An exposed β-strand poses a mixed chemical problem for a binder: its backbone offers hydrogen bonds in a fixed geometry, while the side chains around it may be nonpolar or charged. The site on the DUF1059 domain-containing protein from Bradyrhizobium combined such a strand with neighbouring helices, and placed leucine, valine and tryptophan among acidic residues. Variants of a nanobody (VHH) were ranked against it. Every structure and binding effect described here was predicted by computation, and none was measured.

Target sequence: MPSFKVRFIKTVCDDTGGEHRACQAAFKVDAASLSAAAQQAETHFCRQKSVSDWTTYADVLELRTLPA

Starting nanobody, numbered sequentially rather than by an antibody scheme: DVQLVESGGGLVQPGGSLRLSCAASGFIFRDYTMSWFRQAPGKEREFIGAIIADDTGPKYAVSEKGRFTISRDNSKNTLYLQMNSLRPEDTAVYYCAAQSGLSLSRKSSYYDYWGQGTLVTVSS

This is the structural model for those sequences.
Amino acid sequence: MPSFKVRFIKTVCDDTGGEHRACQAAFKVDAASLSAAAQQAETHFCRQKSVSDWTTYADVLELRTLPA
Amino acid sequence: DVQLVESGGGLVQPGGSLRLSCAASGFIFRDYTMSWFRQAPGKEREFIGAIIADDTGPKYAVSEKGRFTISRDNSKNTLYLQMNSLRPEDTAVYYCAAQSGLSLSRKSSYYDYWGQGTLVTVSS
């Protein structure tokens, strides 16, 4: 089964006016597809943060396929 | 030079269907995450769904009860939104948006490229 790294990222503005990306959480997920991996990670993130919608705490969901 | 052009909007009766298209040019379409947003009068731009950078990838259609289906055809550089069982509350300007890579966001500020929008009016 393929493995994925899924990161939940928030874009923040620093004190100098620059933008940077802050990782809110990362998960290693075994799933059959990108869709399944994203869905599983979303469920984990929402449970961890006690919310129904991951966009409360993050702006971006990023996926990478991991070597087997 | 990047271009996104939405089409297929118009006037439709409640319960009707529309299929919107977003024709893309100026970038390698299959390498981009594509999304649909809509903006009703007096409201903020609302995320409808996204599809990650391939035409067999997952759909993040957040619209509810299966009325809306998002798809893409990478051979035609086109994103689609199929809307069924339309209601007056679906009246809005519909936008397509694009961002490179294997990532998606429900926030409009994430996407660098936008179309001009196509108006959908659902009314008797």

The starting design engaged the target through CDR3, with binder L102 and L104 forming backbone hydrogen bonds to target L63 and L61, respectively. Each variant was built on the best design so far.

The replacement L104M altered a CDR3 leucine that rested against target W54 and paired with the backbone of target L61. Predicted affinity was essentially unchanged, and leucine was retained. The variant could not be placed reliably on the target, so its contacts offered no explanation.

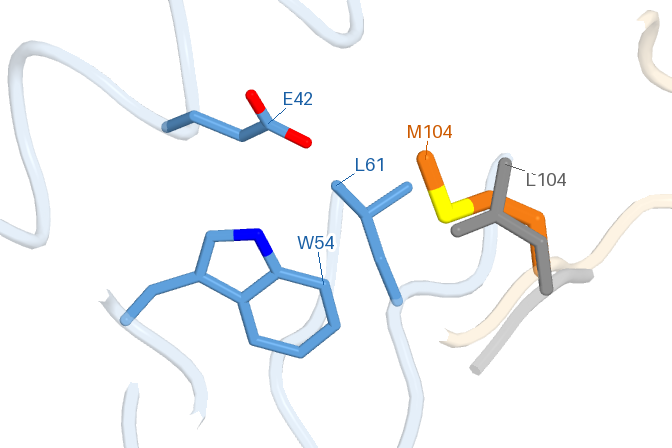
L104M is shown near target E42, W54 and L61, with the old side chain in gray, the new one in orange and target residues in blue. Dashes in these pictures mark polar contacts in a single prediction; the text goes by what most predictions agree on, which may be fewer bonds.

G57N in CDR2 and S109R in CDR3 replaced residues that had no consistent contact with the target. This variant outperformed the start in silico and became the best design so far. Binder R109 formed a salt bridge with target E19, while binder N57 only grazed target S33 and S35. Binder K59 gained contacts with target S35, A38 and Q39, and binder S103 lost its packing against target E62. Either the new charge pair or the closer engagement of CDR2 may have helped.

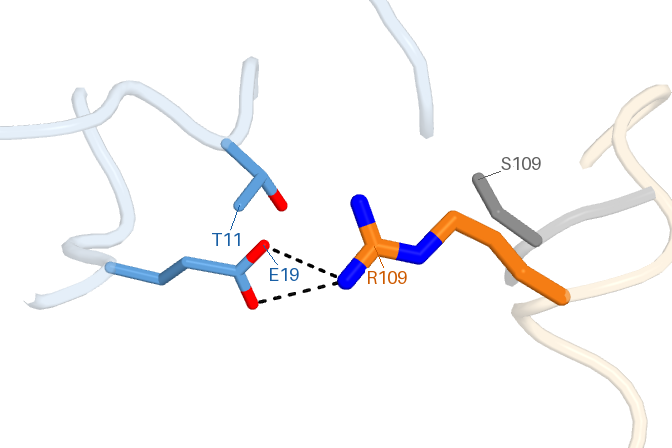
S109R is shown with target T11 and E19.

D55L changed a CDR2 aspartate that lay against target L34 and hydrogen-bonded to the backbone of target S35. Predicted affinity fell sharply, and the replacement was discarded. No dependable binding geometry emerged. A leucine side chain cannot accept a hydrogen bond, so the change probably removed a polar anchor on the target helix.

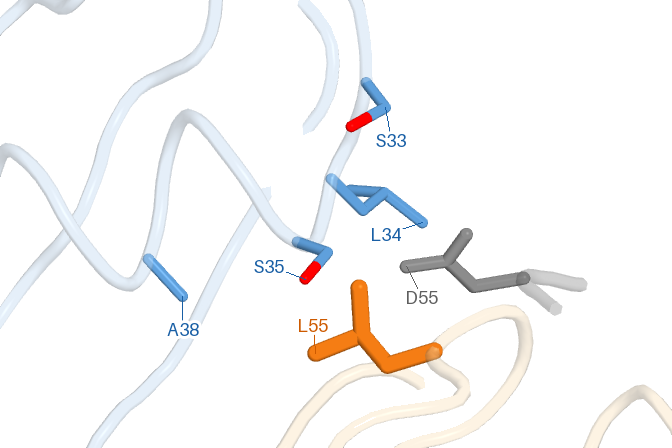
D55L is shown with target S33, L34, S35 and A38.

In CDR3, R106P replaced an arginine that formed salt bridges with target E42 and D53 and leaned on target W54 and T55. The modelled interface improved, and proline was carried forward. It kept the packing but gave up the salt bridges. Binder S103 and L104 gained packing against target E62 and L61, respectively, while binder K59 lost its contacts with target S35 and Q39. Proline restricts backbone motion and may have held the loop in a shape suited to the target strand.

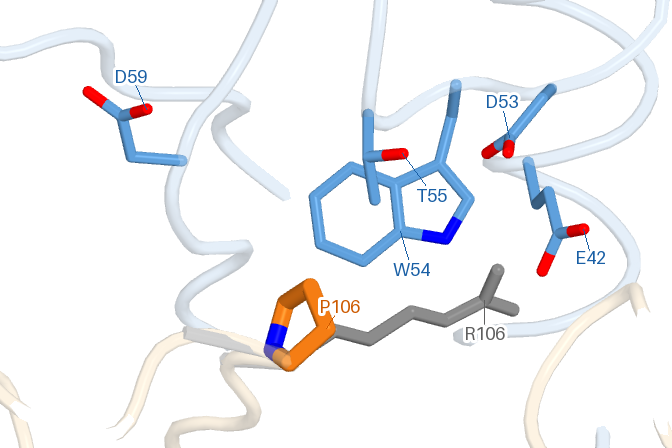
R106P is shown with target E42, D53, W54, T55 and D59.

S103R and S105V were introduced together in CDR3. Binder S103 had touched target E62, and binder S105 had contacted target V60 while hydrogen-bonding to the backbone of target D59. The variant underperformed in silico and was set aside. The arginine made a salt bridge with target E62, but the valine kept only the packing against target V60, and binder I52 lost contact with target L63. Removal of the hydroxyl at binder position 105 was a plausible cause, although this pair did not isolate it.

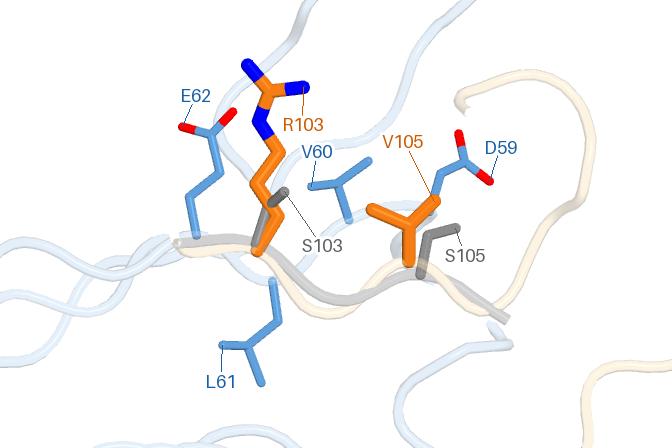
S103R and S105V are shown along target D59, V60, L61 and E62.

Another CDR3 variant combined L102N with P106R. The leucine had nestled against target L34 and L63, and the proline against target W54 and T55. The modelled interface deteriorated markedly, so neither replacement was kept. Binder N102 preserved the leucine's contacts, including the backbone pairing. Binder R106 regained its salt bridge with target D53 but did not pack against target W54, and binder S103 and L104 lost packing along the strand. Reversing the favorable proline replacement probably contributed, and a polar amide between leucines may have added to the cost.

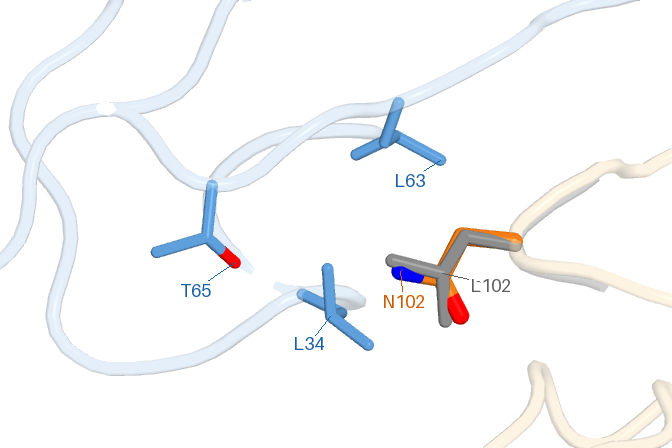
L102N is shown with target L34, L63 and T65.

R109D reversed the charge of the CDR3 residue that formed a salt bridge with target E19. Predicted affinity held about level, and arginine stayed. The aspartate found no lasting partner, and binder Y110 lost contacts with target T11 and D59. In possible compensation, binder I52 gained packing against target L34, and binder K107 no longer sat near the like-charged target K10. The salt bridge therefore appeared to contribute little overall.

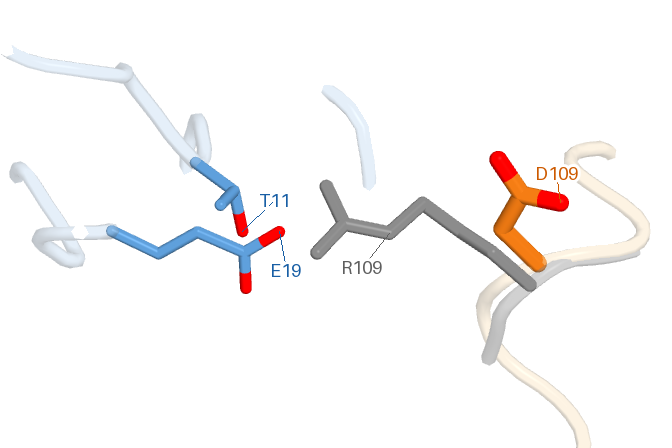
R109D is shown with target T11 and E19.

Y110I replaced a CDR3 tyrosine that hydrogen-bonded to target T11 and lay across target D59 and V60. Predicted affinity rose, making this the best design so far. Isoleucine kept only the contact with target V60, but new contacts joined binder I52 to target L34, binder K59 to target Q39, and binder K107 to the backbone of target T55. Binder K107 also left the vicinity of target K10, while binder S103 lost its packing. The smaller aliphatic side chain may have suited the valine and let the neighbouring residues settle.

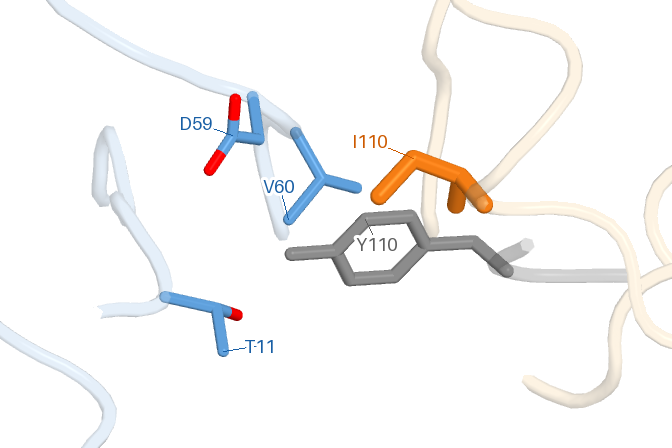
Y110I is shown with target T11, D59 and V60.

N57L in CDR2 was paired with P106V in CDR3. The asparagine had only brushed target S33 and S35, whereas the proline had rested on target W54 and T55. This variant underperformed by a wide margin in silico and was dropped. Its position on the target was uncertain. Loss of the proline's constraint was one possible reason, but an effect of the leucine could not be excluded.

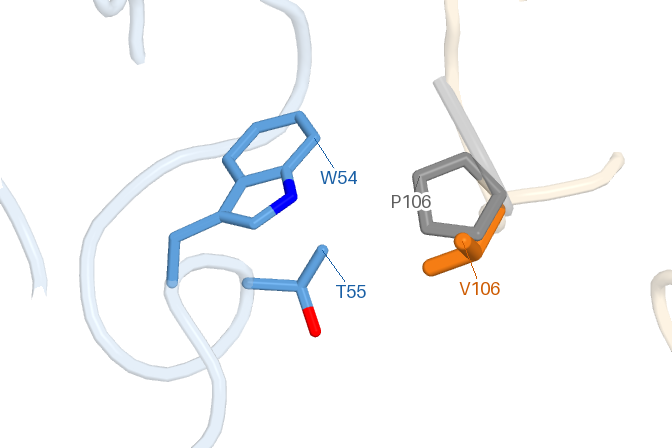
P106V is shown near target W54 and T55, with the variant superimposed on the earlier design's pose.

The same binder positions were changed by N57T and P106M, again removing the asparagine near target S33 and S35 and the proline on target W54 and T55. Predicted affinity fell steeply, leaving the best design so far unchanged. Threonine contacted target S35, and methionine kept the proline's partners. Despite some gains, including hydrogen bonding from binder R109 to target T11, binder I52, K59 and K107 lost contacts with target L34, A38 and T55, respectively. Nonpolar contact at binder position 106 may not have substituted for the proline ring, though the threonine's share was unknown.

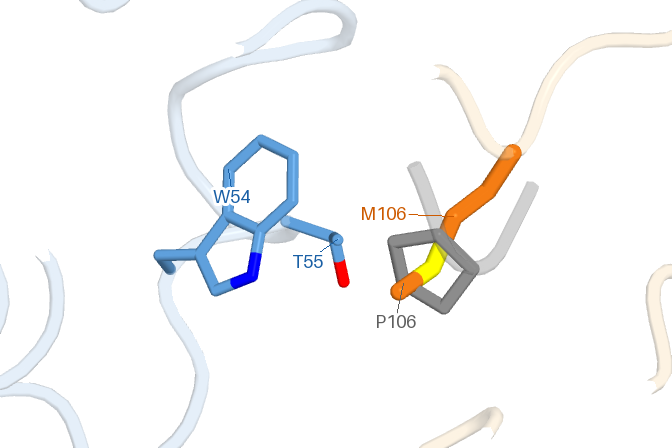
P106M is shown with target W54 and T55.

P58L and K59H altered adjacent CDR2 residues. The proline had made only glancing contact with target S35, while the lysine had packed against target A38 and Q39, hydrogen-bonded to the latter and formed a salt bridge with target E42. The modelled interface deteriorated severely, and both replacements were rejected. Binder L58 remained peripheral. Binder H59 still reached target A38 and made a backbone hydrogen bond with target Q39, but the salt bridge was gone. Histidine is shorter than lysine and mostly neutral, which may explain the loss, although removing the proline could also have loosened the loop.

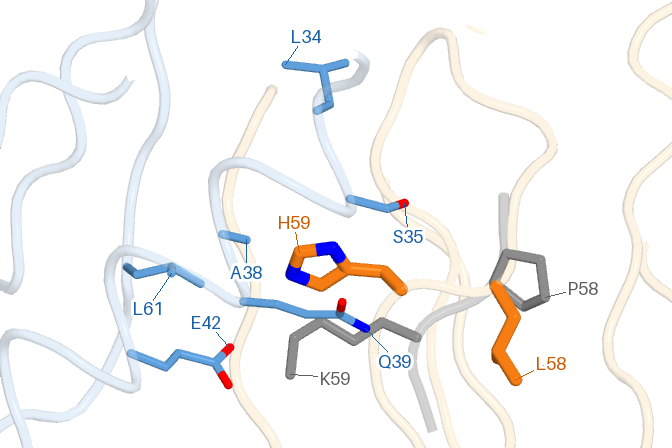
P58L and K59H are shown with target residues including S35, A38, Q39 and E42.

D54G removed a CDR2 side chain that scarcely reached target L34. The variant outperformed the best design so far in silico and took its place. Glycine made similarly faint contact, so the contacts did not explain the gain. It may have eased a turn in the loop or removed an unhelpful charge near a nonpolar surface.

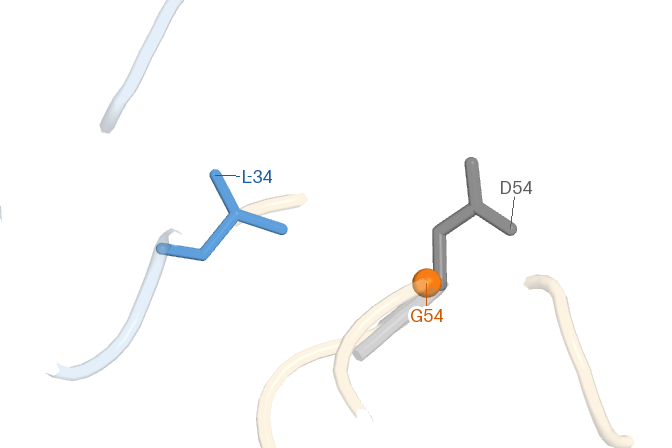
D54G is shown beside target L34.

D55L in CDR2 was then combined with L102P in CDR3. The aspartate had touched target L34 and hydrogen-bonded to both the backbone and side chain of target S35. The leucine had contacted target L34 and L63 and paired with the latter's backbone. A large fall in predicted affinity followed, and the variant was abandoned. No reliable complex was obtained. D55L had already been damaging alone, and proline, which lacks a backbone amide hydrogen, may also have disrupted the strand pairing.

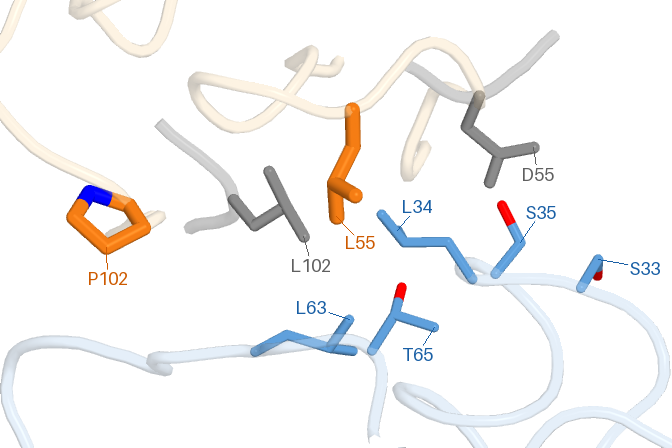
D55L and L102P are shown with target S33, L34, S35, L63 and T65.

S105R replaced the CDR3 serine that sat against target V60 and hydrogen-bonded to the backbone of target D59. In silico, the variant underperformed badly, and serine was retained. Its binding arrangement could not be assigned with confidence. Together with the earlier valine-containing variant, this suggested that the position favored a small hydrogen-bonding side chain, even with acidic target residues nearby.

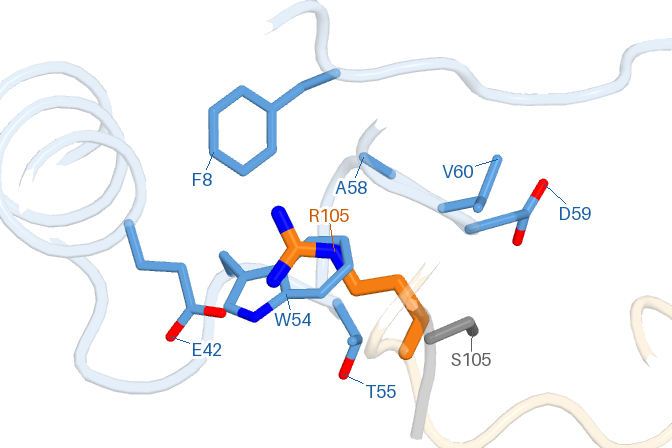
S105R is shown near target residues including W54, A58, D59 and V60, with the variant superimposed on the earlier design's pose.

L102A and S103R changed neighbours in CDR3. The leucine had spanned target L34 and L63, and the serine had skimmed target V60, L61 and E62. The modelled interface was about as favorable as before, and neither replacement was adopted. Alanine kept the packing and backbone bond with target L63 but no longer reached target L34. Arginine formed a salt bridge with target E62 while approaching the positive charge of target R21. Gains and losses may have cancelled, or neither side chain mattered greatly while the backbone pairing survived.

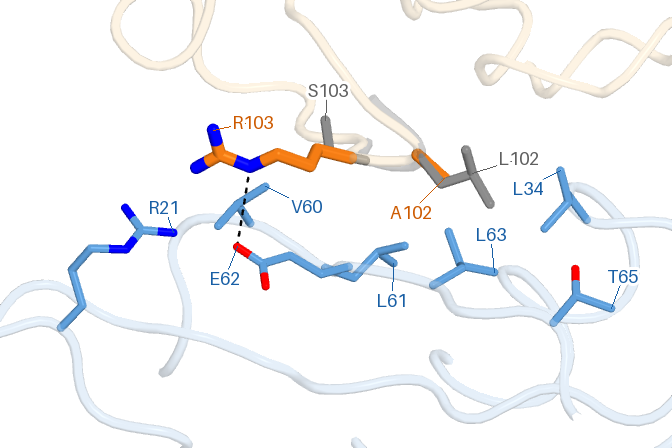
L102A and S103R are shown with target residues including R21, L34, E62 and L63.

Q99L and L104Y were also made together in CDR3. The glutamine had lacked a stable target contact, and the leucine had packed against target L61 and paired with its backbone. Predicted affinity rose, and both replacements were kept. Binder Y104 preserved those interactions and also reached target W54, whereas binder L99 only grazed target V60. Binder K59 lost its packing against target Q39. Aromatic contact with the tryptophan was a plausible source of the gain, but neither replacement was tested alone.

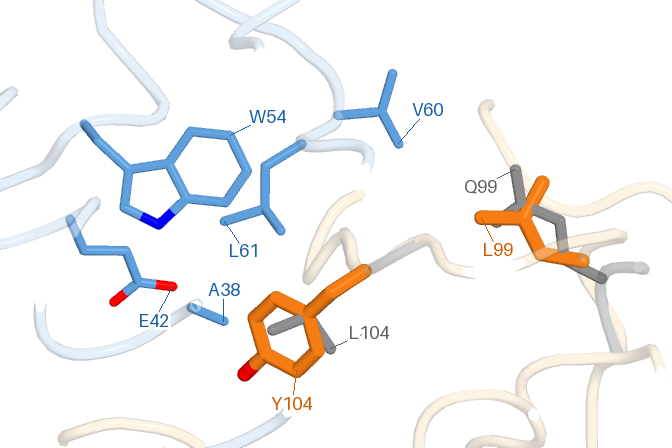
Q99L and L104Y are shown with target A38, E42, W54, V60 and L61.

This variant was the best design overall and far outperformed the start in silico. It carried D54G, G57N, Q99L, L104Y, R106P, S109R and Y110I, and its interface was predicted with confidence.

Final nanobody: DVQLVESGGGLVQPGGSLRLSCAASGFIFRDYTMSWFRQAPGKEREFIGAIIAGDTNPKYAVSEKGRFTISRDNSKNTLYLQMNSLRPEDTAVYYCAALSGLSYSPKSRIYDYWGQGTLVTVSS

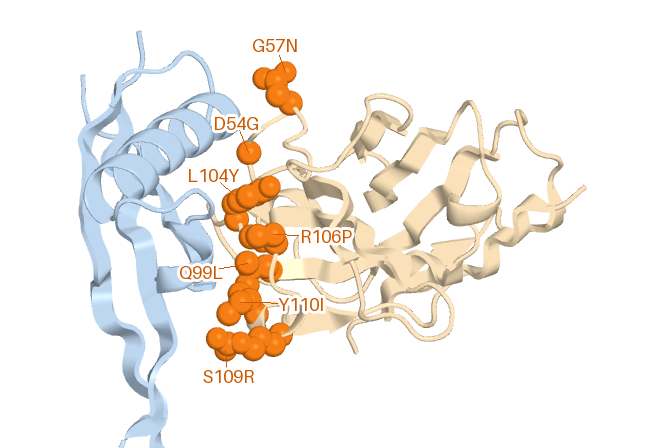
The final complex is shown with the target in pale blue, the binder in pale orange and the side chains that differ from the start as orange spheres.

Taken together, the predictions favored a binder whose CDR3 ran along the target strand, with the backbone at positions 102 and 104 paired to target L63 and L61. Leucine suited binder position 102, although alanine was tolerated alongside S103R, and tyrosine at 104, accompanied by L99, extended the packing to target W54. The rest of this loop did best with a small hydroxyl side chain at 105, proline at 106 and a compact aliphatic residue at 110 against target V60. Binder K107 and R109 both formed salt bridges with target D59 in the final model, though the charge at 109 had mattered little when tested earlier.

In CDR2, the predictions favored hydrogen bonding from binder D55 to target S35, a long cationic side chain at binder position 59 reaching target E42, and glycine at binder position 54. Binder I52, which was never varied, supplied nonpolar contact with target L34 and L63. The clearest binder replacements to avoid were D55L and S105R, each very costly alone. Paired replacements also argued, less directly, against removing binder P106, changing P58 and K59 together, placing valine at 105, or placing asparagine or proline at 102. Added salt bridges were no assurance of higher predicted affinity, which appeared to depend more on loop shape and on hydrogen bonds to the target backbone.